# Mutating a nanobody against putative oocyte-secreted protein 1 homolog

The starting design was a 117-residue nanobody that sat across the strands and adjoining loops of its target, putative oocyte-secreted protein 1 homolog. All structures and binding effects described here were computed rather than measured.

Target: MKTILGFKGLFYLHSLIWTCAGDWSAIQVHCTQFWFFARIKPTIFYNLYVNPDEVFLGDGCHVTHVLPNVYYEFFYHPHDCGIVTQPLQEVLLLKTKIRYISRDSTVRSEMPLSCVVHKQKCQ

Starting design: QLQLVESGGGLVQAGGSMRLSCAASGSISGYPMGWHRQAPGKQRELVAAIIRKYATSDDSVKGRFTISRDNTKNTVYLQMNSLKVEDTAVYYCARYSLDDTDDAQYWGQGTQVTVSS

A model of the two together, with the target as the first chain:
């Protein structure tokens, strides 16, 4: 995911609201027609330090790889996890979310994610 | 400059098995790796992909093809079982960047797999 936040004027209200939805610098997304990859820092949500068993991709897909205290990764096929696939003219749009559910189920938060799959042009 | 060299292709009867190898001249640690194939008259298509030990594959080969890697040999494998004539293609190994679009950065030269009936 590219950092474009600076031009959107996200300072106070938008930034405060998105503190629960996540810190854009704490997430990296990459996809093809055969995988959806996301890497998140444990600090992705509203001054929380989330544990790997408290975050999910889409409809409940667990973290696939943990580097303790550094990041968590998700690596799934675009037909898994309830990821929505929307074909457009020259691209395929994948839509999903990162979900936080605290261990006692009292705190919940979501961060919407999208990723564009472009047709390959290389030899 | 990274080089990827495929090997293990050849002629095999339908229903048979074959294992392809992709040796890298440089680091592939932390990068998505993929196997692609191109049948005559068709566009190149991604068949399977792996990052670390986590793998996905195209639905057309799910359950038959398994991608894996050997970190000590800097090598990626494609185990192909229950081969069908429609699996006949040139198979290419590729390395992706997590920072680029969906294009691979490096490609191998390819290895021919021919499945006879």
């Amino acid at each position: 995911m590219k950092t474009i936040l600076g031009f959107k004027g996200l300072f106070y209200l938008h930034s405060l609201i998105w503190t629960c939805a996540g810190d854009w610098s704490a997430i990296q997304v990459h996809c093809t027609q055969f995988w959806f990859f996301a890497r998140i820092k444990p600090t992705i949500f509203y001054n929380l330090y989330v544990n790997p068993d408290e975050v999910f991709l889409g409809d409940g897909c667990h973290v696939t790889h943990v580097l303790p205290n550094v990041y968590y990764e998700f690596f799934y096929h675009p037909h898994d996890c309830g990821i929505v696939t929307q074909p457009l003219q020259e691209v395929l749009l994948l839509k999903t979310k990162i979900r936080y559910i605290s261990r006692d189920s009292t705190v919940r938060s979501e961060m919407p994610l999208s990723c564009v799959v472009h047709k390959q042009k290389c030899q | 400059q990274l080089q990827l060299v495929e090997s293990g292709g050849g002629l095999v009867q339908a229903g048979g098995s074959m294992r392809l190898s992709c040796a890298a001249s440089g680091s592939i640690s932390g990068y998505p790796m993929g196997w692609h194939r191109q049948a005559p008259g068709k566009q190149r298509e991604l068949v399977a992909a792996i990052i670390r030990k986590y793998a996905t594959s195209d639905d057309s080969v799910k359950g038959r093809f398994t991608i894996s890697r050997d970190n000590t040999k800097n090598t990626v494998y494609l185990q192909m079982n229950s081969l069908k004539v429609e699996d006949t293609a040139v198979y290419y190994c590729a390395r992706y960047s997590l920072d680029d679009t969906d294009d691979a950065q490096y490609w191998g030269q390819g290895t021919q797999v021919t499945v006879s009936s």

Residues are numbered sequentially along each chain, without an antibody numbering scheme.

Much of the site was aromatic. The binder's Pro32, Ala49 and Tyr96, from CDR1, CDR2 and CDR3 respectively, gathered around target Trp35. Its Ile51 and Leu98 covered target Phe37, while framework Leu46 met target Phe34. In CDR2, Arg52 formed a salt bridge with target Glu73, and CDR3 hydrogen-bonded to target Gln28 and His30. This design served as the first lead.

## S57H

For binding the target, S57H was predicted to leave the nanobody on par with the starting design. Serine and histidine alike only grazed target His77, so the new ring had little to engage. Ser57 stayed.

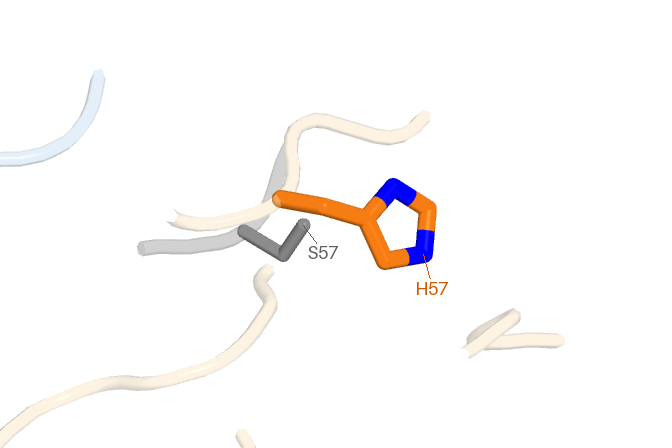
Close-up of S57H, with the old side chain gray and the new one orange; target residues, blue in these views, are too distant to appear here. Dashes in these pictures mark polar contacts in a single prediction; some don't hold up in repeat predictions, and the text doesn't count them.

## P32L

The P32L substitution reduced predicted affinity and was dropped. Pro32 had rested against target Trp35, and the variant could not be placed reliably. Leucine may have been too long for that space.

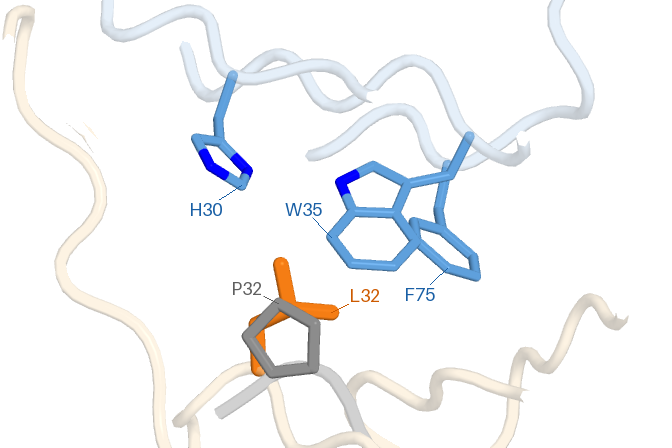
P32L beside target His30, Trp35 and Phe75.

## S57R

If tested, S57R was expected to come out level with the current lead. Arginine remained at the fringe of target His77, as serine had, suggesting a tolerant, peripheral position. The lead was unchanged.

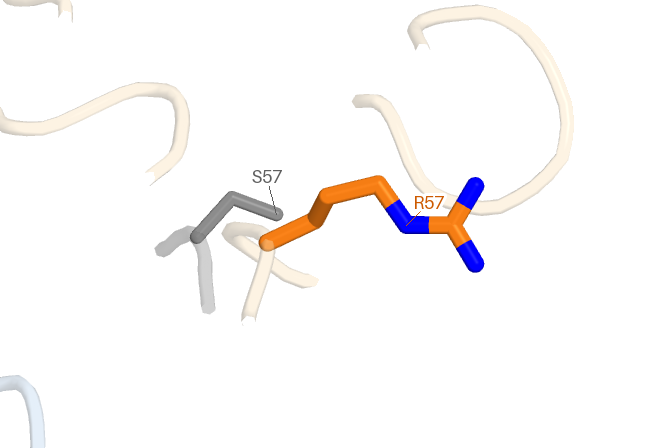
S57R, with no target residue near enough to draw.

## Y54R

Against the target, the modelled Y54R variant performed worse than the current lead and was set aside. Tyr54 had lain against target Thr64 and His65, hydrogen-bonding to the former's backbone. Arginine perhaps could not reproduce that fit, though no dependable pose emerged to show it.

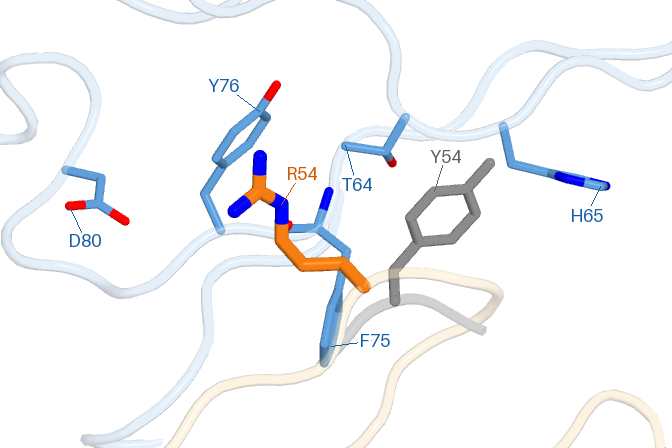
Y54R laid onto the earlier pose, near target Thr64, His65 and Phe75.

## A49I/D102T

Checked computationally, A49I/D102T looked like a downgrade and was not kept. Ala49 had contacted target Trp35, whereas Asp102 scarcely reached target Lys119. Crowding by isoleucine was plausible, but the variant's placement was uncertain and neither mutation was tried alone.

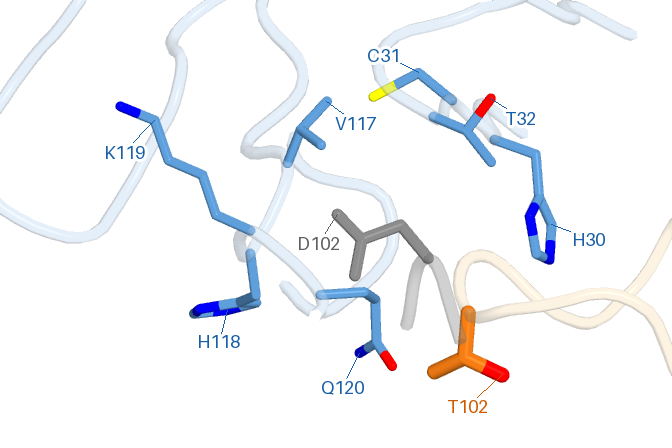
D102T near target His30, Thr32 and Lys119.

## I51Y

In predicted binding, I51Y made the nanobody superior to the current lead. Ile51 had packed against target Phe37 and Phe75. Tyrosine preserved that packing and also reached target Glu73, touching it and forming a hydrogen bond. An aromatic ring with a polar tip apparently suited this boundary between hydrophobic and charged surface. This design became the lead.

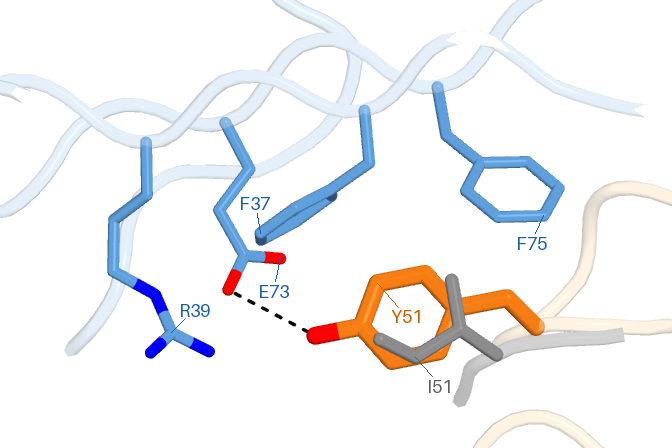
I51Y among target Phe37, Arg39, Glu73 and Phe75.

## T56A/L98T

The T56A/L98T pair sharply reduced predicted affinity and was discarded. Thr56 had hydrogen-bonded to the backbone of target Phe34, and Leu98 had covered target His30 and Phe37. Losing either the hydroxyl at 56 or the hydrophobic reach at 98 could have mattered, but there was no trustworthy pose to distinguish them.

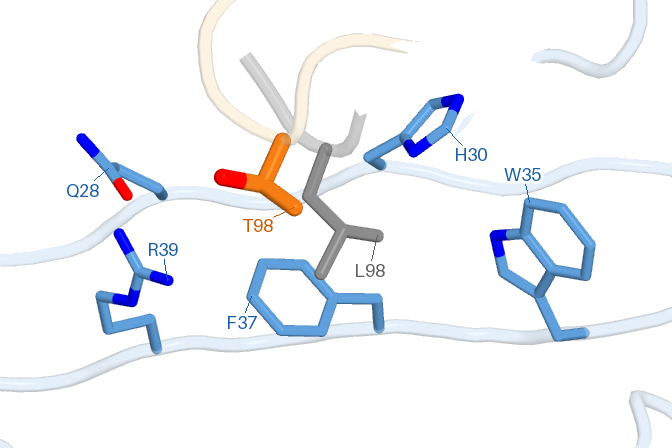
L98T with target Gln28, His30 and Phe37.

## Y51W/L98W

Y51W/L98W was expected to finish behind the current lead. Trp51 retained tyrosine's packing but lost the hydrogen bond to target Glu73, while Trp98 spread onto target Trp35 and Phe75. The binder shifted, its Ser97 and Asp99 losing hydrogen bonds to target His30 and Gln28. The larger rings seemed to disturb more than they added, and neither was kept.

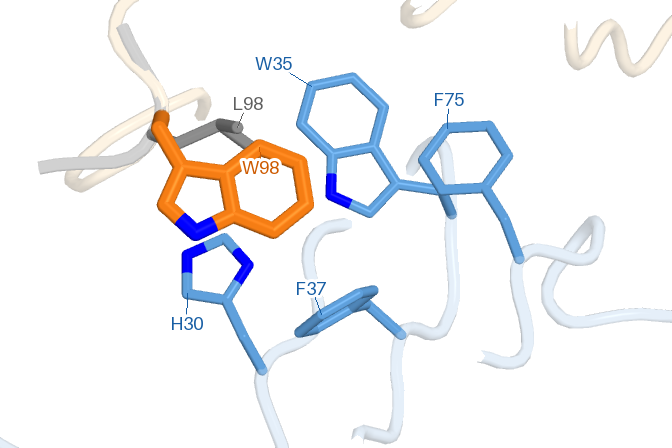
L98W, with the old binder laid onto the new pose, beside target His30, Trp35, Phe37 and Phe75.

## L98V/T101S

The L98V/T101S variant performed worse than the current lead in the predictions and was dropped. Val98 still touched target Phe37 but lost leucine's packing on target His30 and its backbone hydrogen bond to target Gln28. Binder Ser97 also lost its bond to that histidine, which residue 101 only brushed before and after. Valine may simply have been too short.

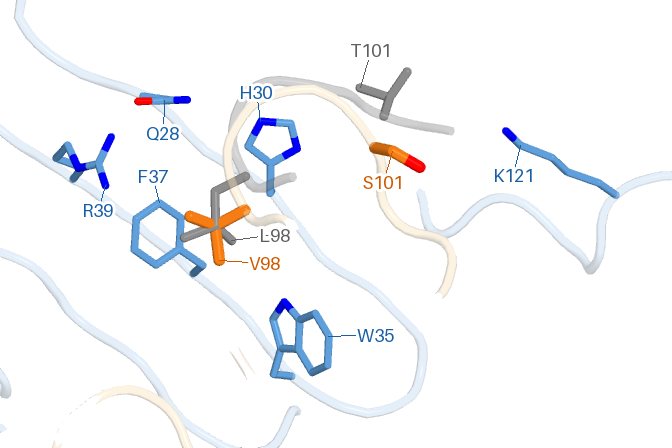
L98V/T101S near target Gln28, His30 and Phe37.

## T101S

Computed on its own, T101S looked like a wash, although Ser101 gained a backbone hydrogen bond to target His30, which threonine had hardly reached. That pointed to L98V as the liability in the preceding pair. The lead did not change.

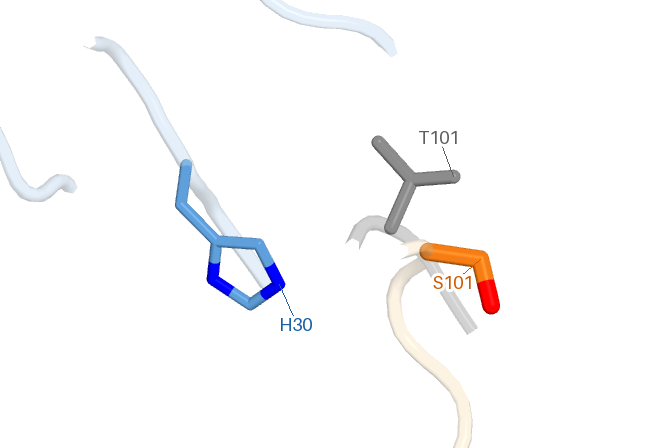
T101S beside target His30.

## R52N/L98D

For target binding, R52N/L98D was predicted to be far inferior to the current lead and was rejected. It removed the charge that paired Arg52 with target Glu73 and put a carboxylate where Leu98 had met target Phe37. Either could be costly, but the complex was too uncertain to interpret.

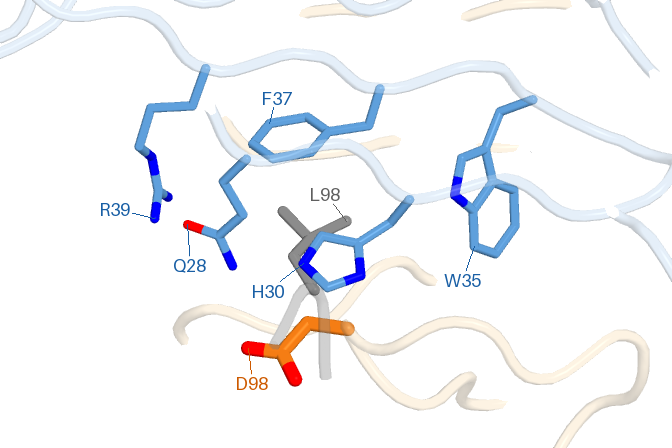
L98D with target His30, Trp35 and Phe37.

## P32V/Y54G

The P32V/Y54G substitutions greatly enhanced predicted affinity, and both were carried forward. Val32 kept proline's contact with target Trp35 and added target Phe75, while Gly54 gave up tyrosine's packing and hydrogen bond at target Thr64.

The binder resettled, bringing its Ala49 against target Phe34 and its Thr56 against target Phe75 and Tyr76, although Tyr51 let go of target Glu73. Removing the bulky ring may have allowed a better seat on the aromatic patch, but the credit could not be divided between the mutations.

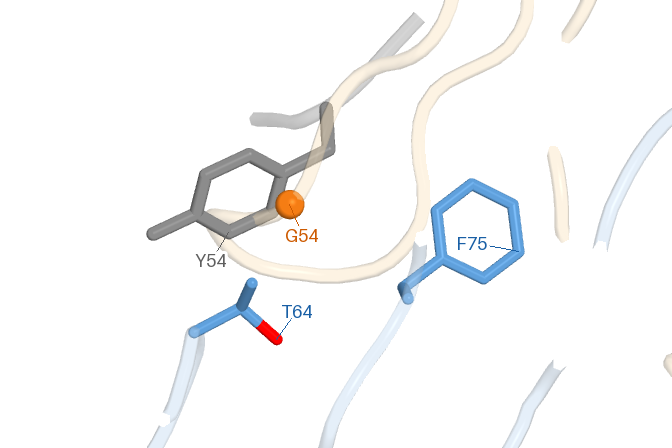
Y54G beside target Thr64 and Phe75.

## R52H/G54Q

In a test, R52H/G54Q would be expected to run level with the current lead. His52 hydrogen-bonded to target His65, giving up arginine's salt bridge to target Glu73 but also its unfavorable proximity to target Arg39. Gln54 packed against target Thr64 and Phe75, which glycine had only skimmed. Gains and losses seemingly cancelled, and the lead stood.

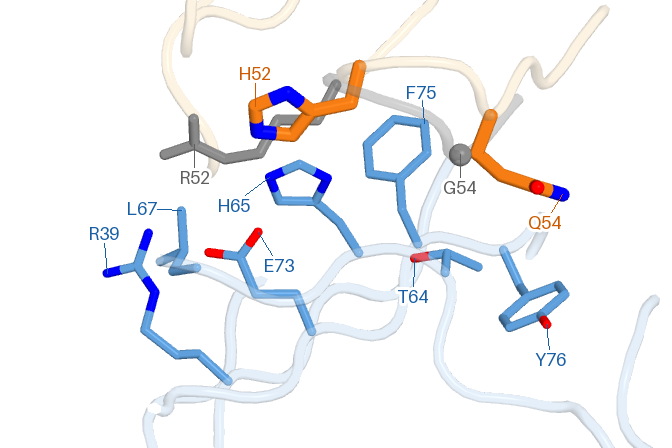
R52H/G54Q among target Arg39, Thr64, His65, Glu73 and Phe75.

## A49L/Y96L

The modelled A49L/Y96L variant fared far worse than the current lead and was abandoned. Leu49 stayed on target Trp35 but traded target Phe34 for Phe75. Leu96 made no lasting contact in place of tyrosine's, and binder Val32 also left target Trp35. Disrupted packing around that tryptophan was the likely cost.

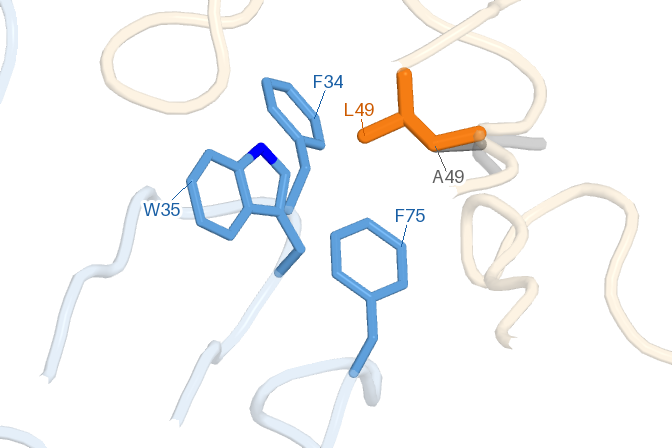
A49L against target Phe34, Trp35 and Phe75.

## S97T/D99S

By calculation, S97T/D99S looked like an even trade and was not adopted. Residue 97 remained marginal to target Trp35. Ser99 lost aspartate's packing on target His30 but still hydrogen-bonded to it, suggesting that the negative charge was dispensable.

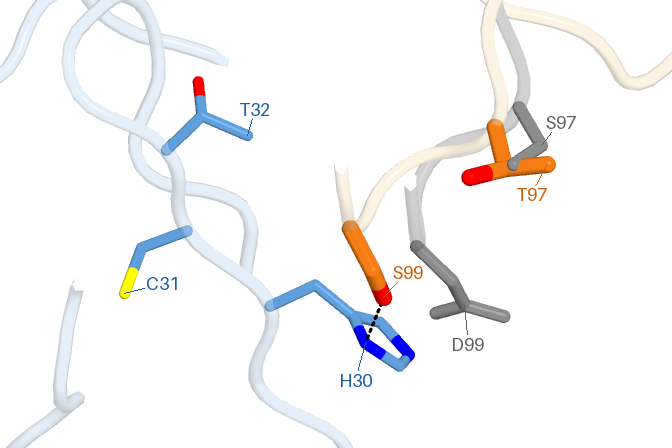
S97T/D99S near target His30, Cys31 and Thr32.

## V32F/G54F

In modelled binding, V32F/G54F left the nanobody far inferior to the current lead, which was retained. Phe32 added target Phe37 to valine's contacts, and Phe54 leaned on target Thr64. However, the pose moved, and binder Asp59, Lys62 and Asp99 lost polar links to target His79, Asp80 and His30, respectively. The added bulk probably levered the binder out of position.

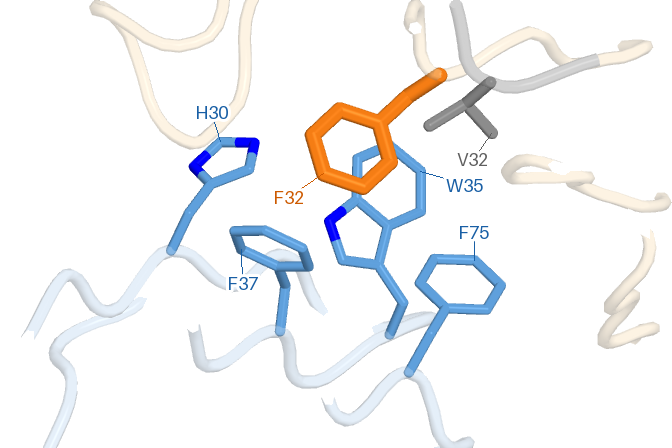
V32F among target His30, Trp35, Phe37 and Phe75.

## G54A/T101S

The G54A/T101S pair enhanced predicted affinity, and this design became the lead. Alanine's methyl group settled against target Thr64 and Phe75, while Ser101 kept threonine's contact with target Thr32 and added target Trp35. Binder Tyr51 regained its hydrogen bond to target Glu73, and Arg52 formed one to target His65. The earlier neutrality of T101S hinted that alanine mattered more, but that comparison came from a different pose.

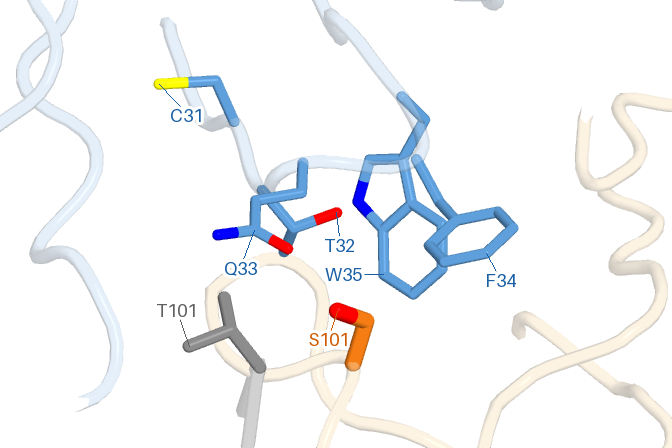
T101S beside target Thr32, Phe34 and Trp35.

## S101L

S101L was expected to fall behind the current lead if tested. Leucine stayed on target Trp35 but exchanged target Thr32 for His30. Binder Leu98 lost both that histidine and its backbone hydrogen bond to target Trp35, so the leucines may have competed for room. Ser101 stayed.

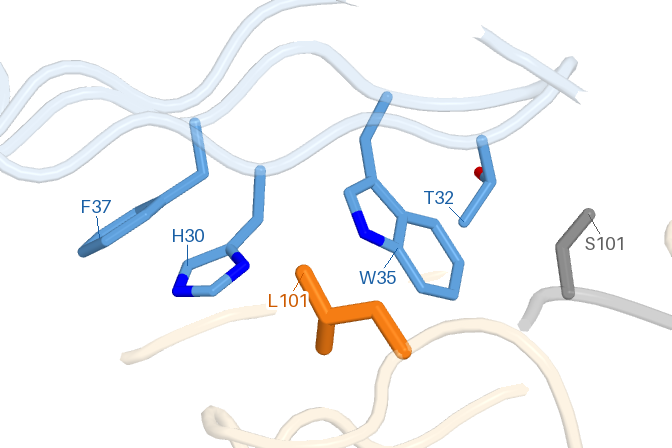
S101L, with the old binder laid onto the new pose, near target His30, Thr32 and Trp35.

## S97Y/L98T

Against the target, S97Y/L98T was predicted to perform worse than the current lead and was not kept. Tyr97 found no stable partner where serine had grazed target Trp35. Thr98 lost leucine's packing on target His30 and Phe37, and binder Asp99 and Ser101 shed contacts too. Shortening residue 98 was the likelier cause, though it was not isolated.

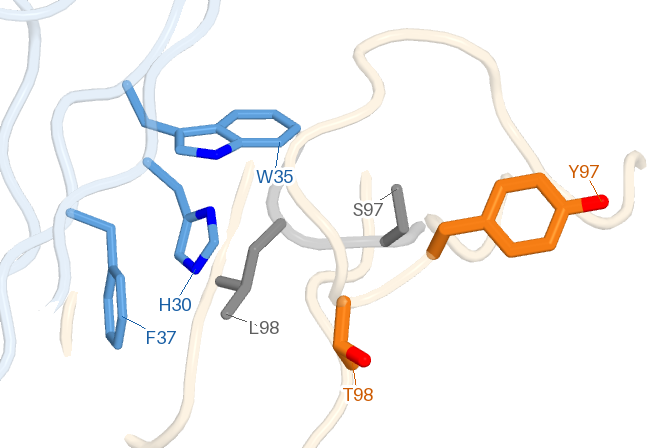
S97Y/L98T with target His30, Trp35 and Phe37.

## The final design: P32V/I51Y/Y54A/T101S

The best design overall carried P32V/I51Y/Y54A/T101S. It was predicted to bind far better than the start, with a confidently modelled interface.

Final design: QLQLVESGGGLVQAGGSMRLSCAASGSISGYVMGWHRQAPGKQRELVAAIYRKAATSDDSVKGRFTISRDNTKNTVYLQMNSLKVEDTAVYYCARYSLDDSDDAQYWGQGTQVTVSS

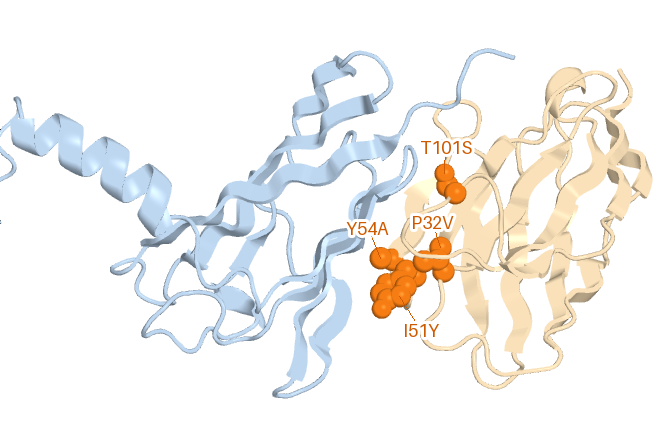
The whole final complex, with the target pale blue, the binder pale orange and the side chains that differ from the start as orange spheres.

## What this target wants from a binder

The predictions favored close, uncrowded packing on the target's Phe34, Trp35, Phe37 and Phe75. On the binder, that meant compact Val32 and Ala49 alongside Tyr96, a tyrosine at 51 able to reach target Glu73, and leucine at 98. Every design that replaced Leu98 fell behind, though each carried another mutation. Alanine at 54 and serine at 101 did best in combination, while binder Leu46, Thr56 and Asp58 held target Phe34.

Around this core, the predictions accepted several polar alternatives: binder position 57 tolerated histidine or arginine, and R52H/G54Q and S97T/D99S were neutral. They disfavored designs with bulkier residues at 32, 49 or 101, arginine or phenylalanine at 54, or a short or charged side chain at 98. New contacts from a large side chain tended not to pay when the rest of the binder lost its own.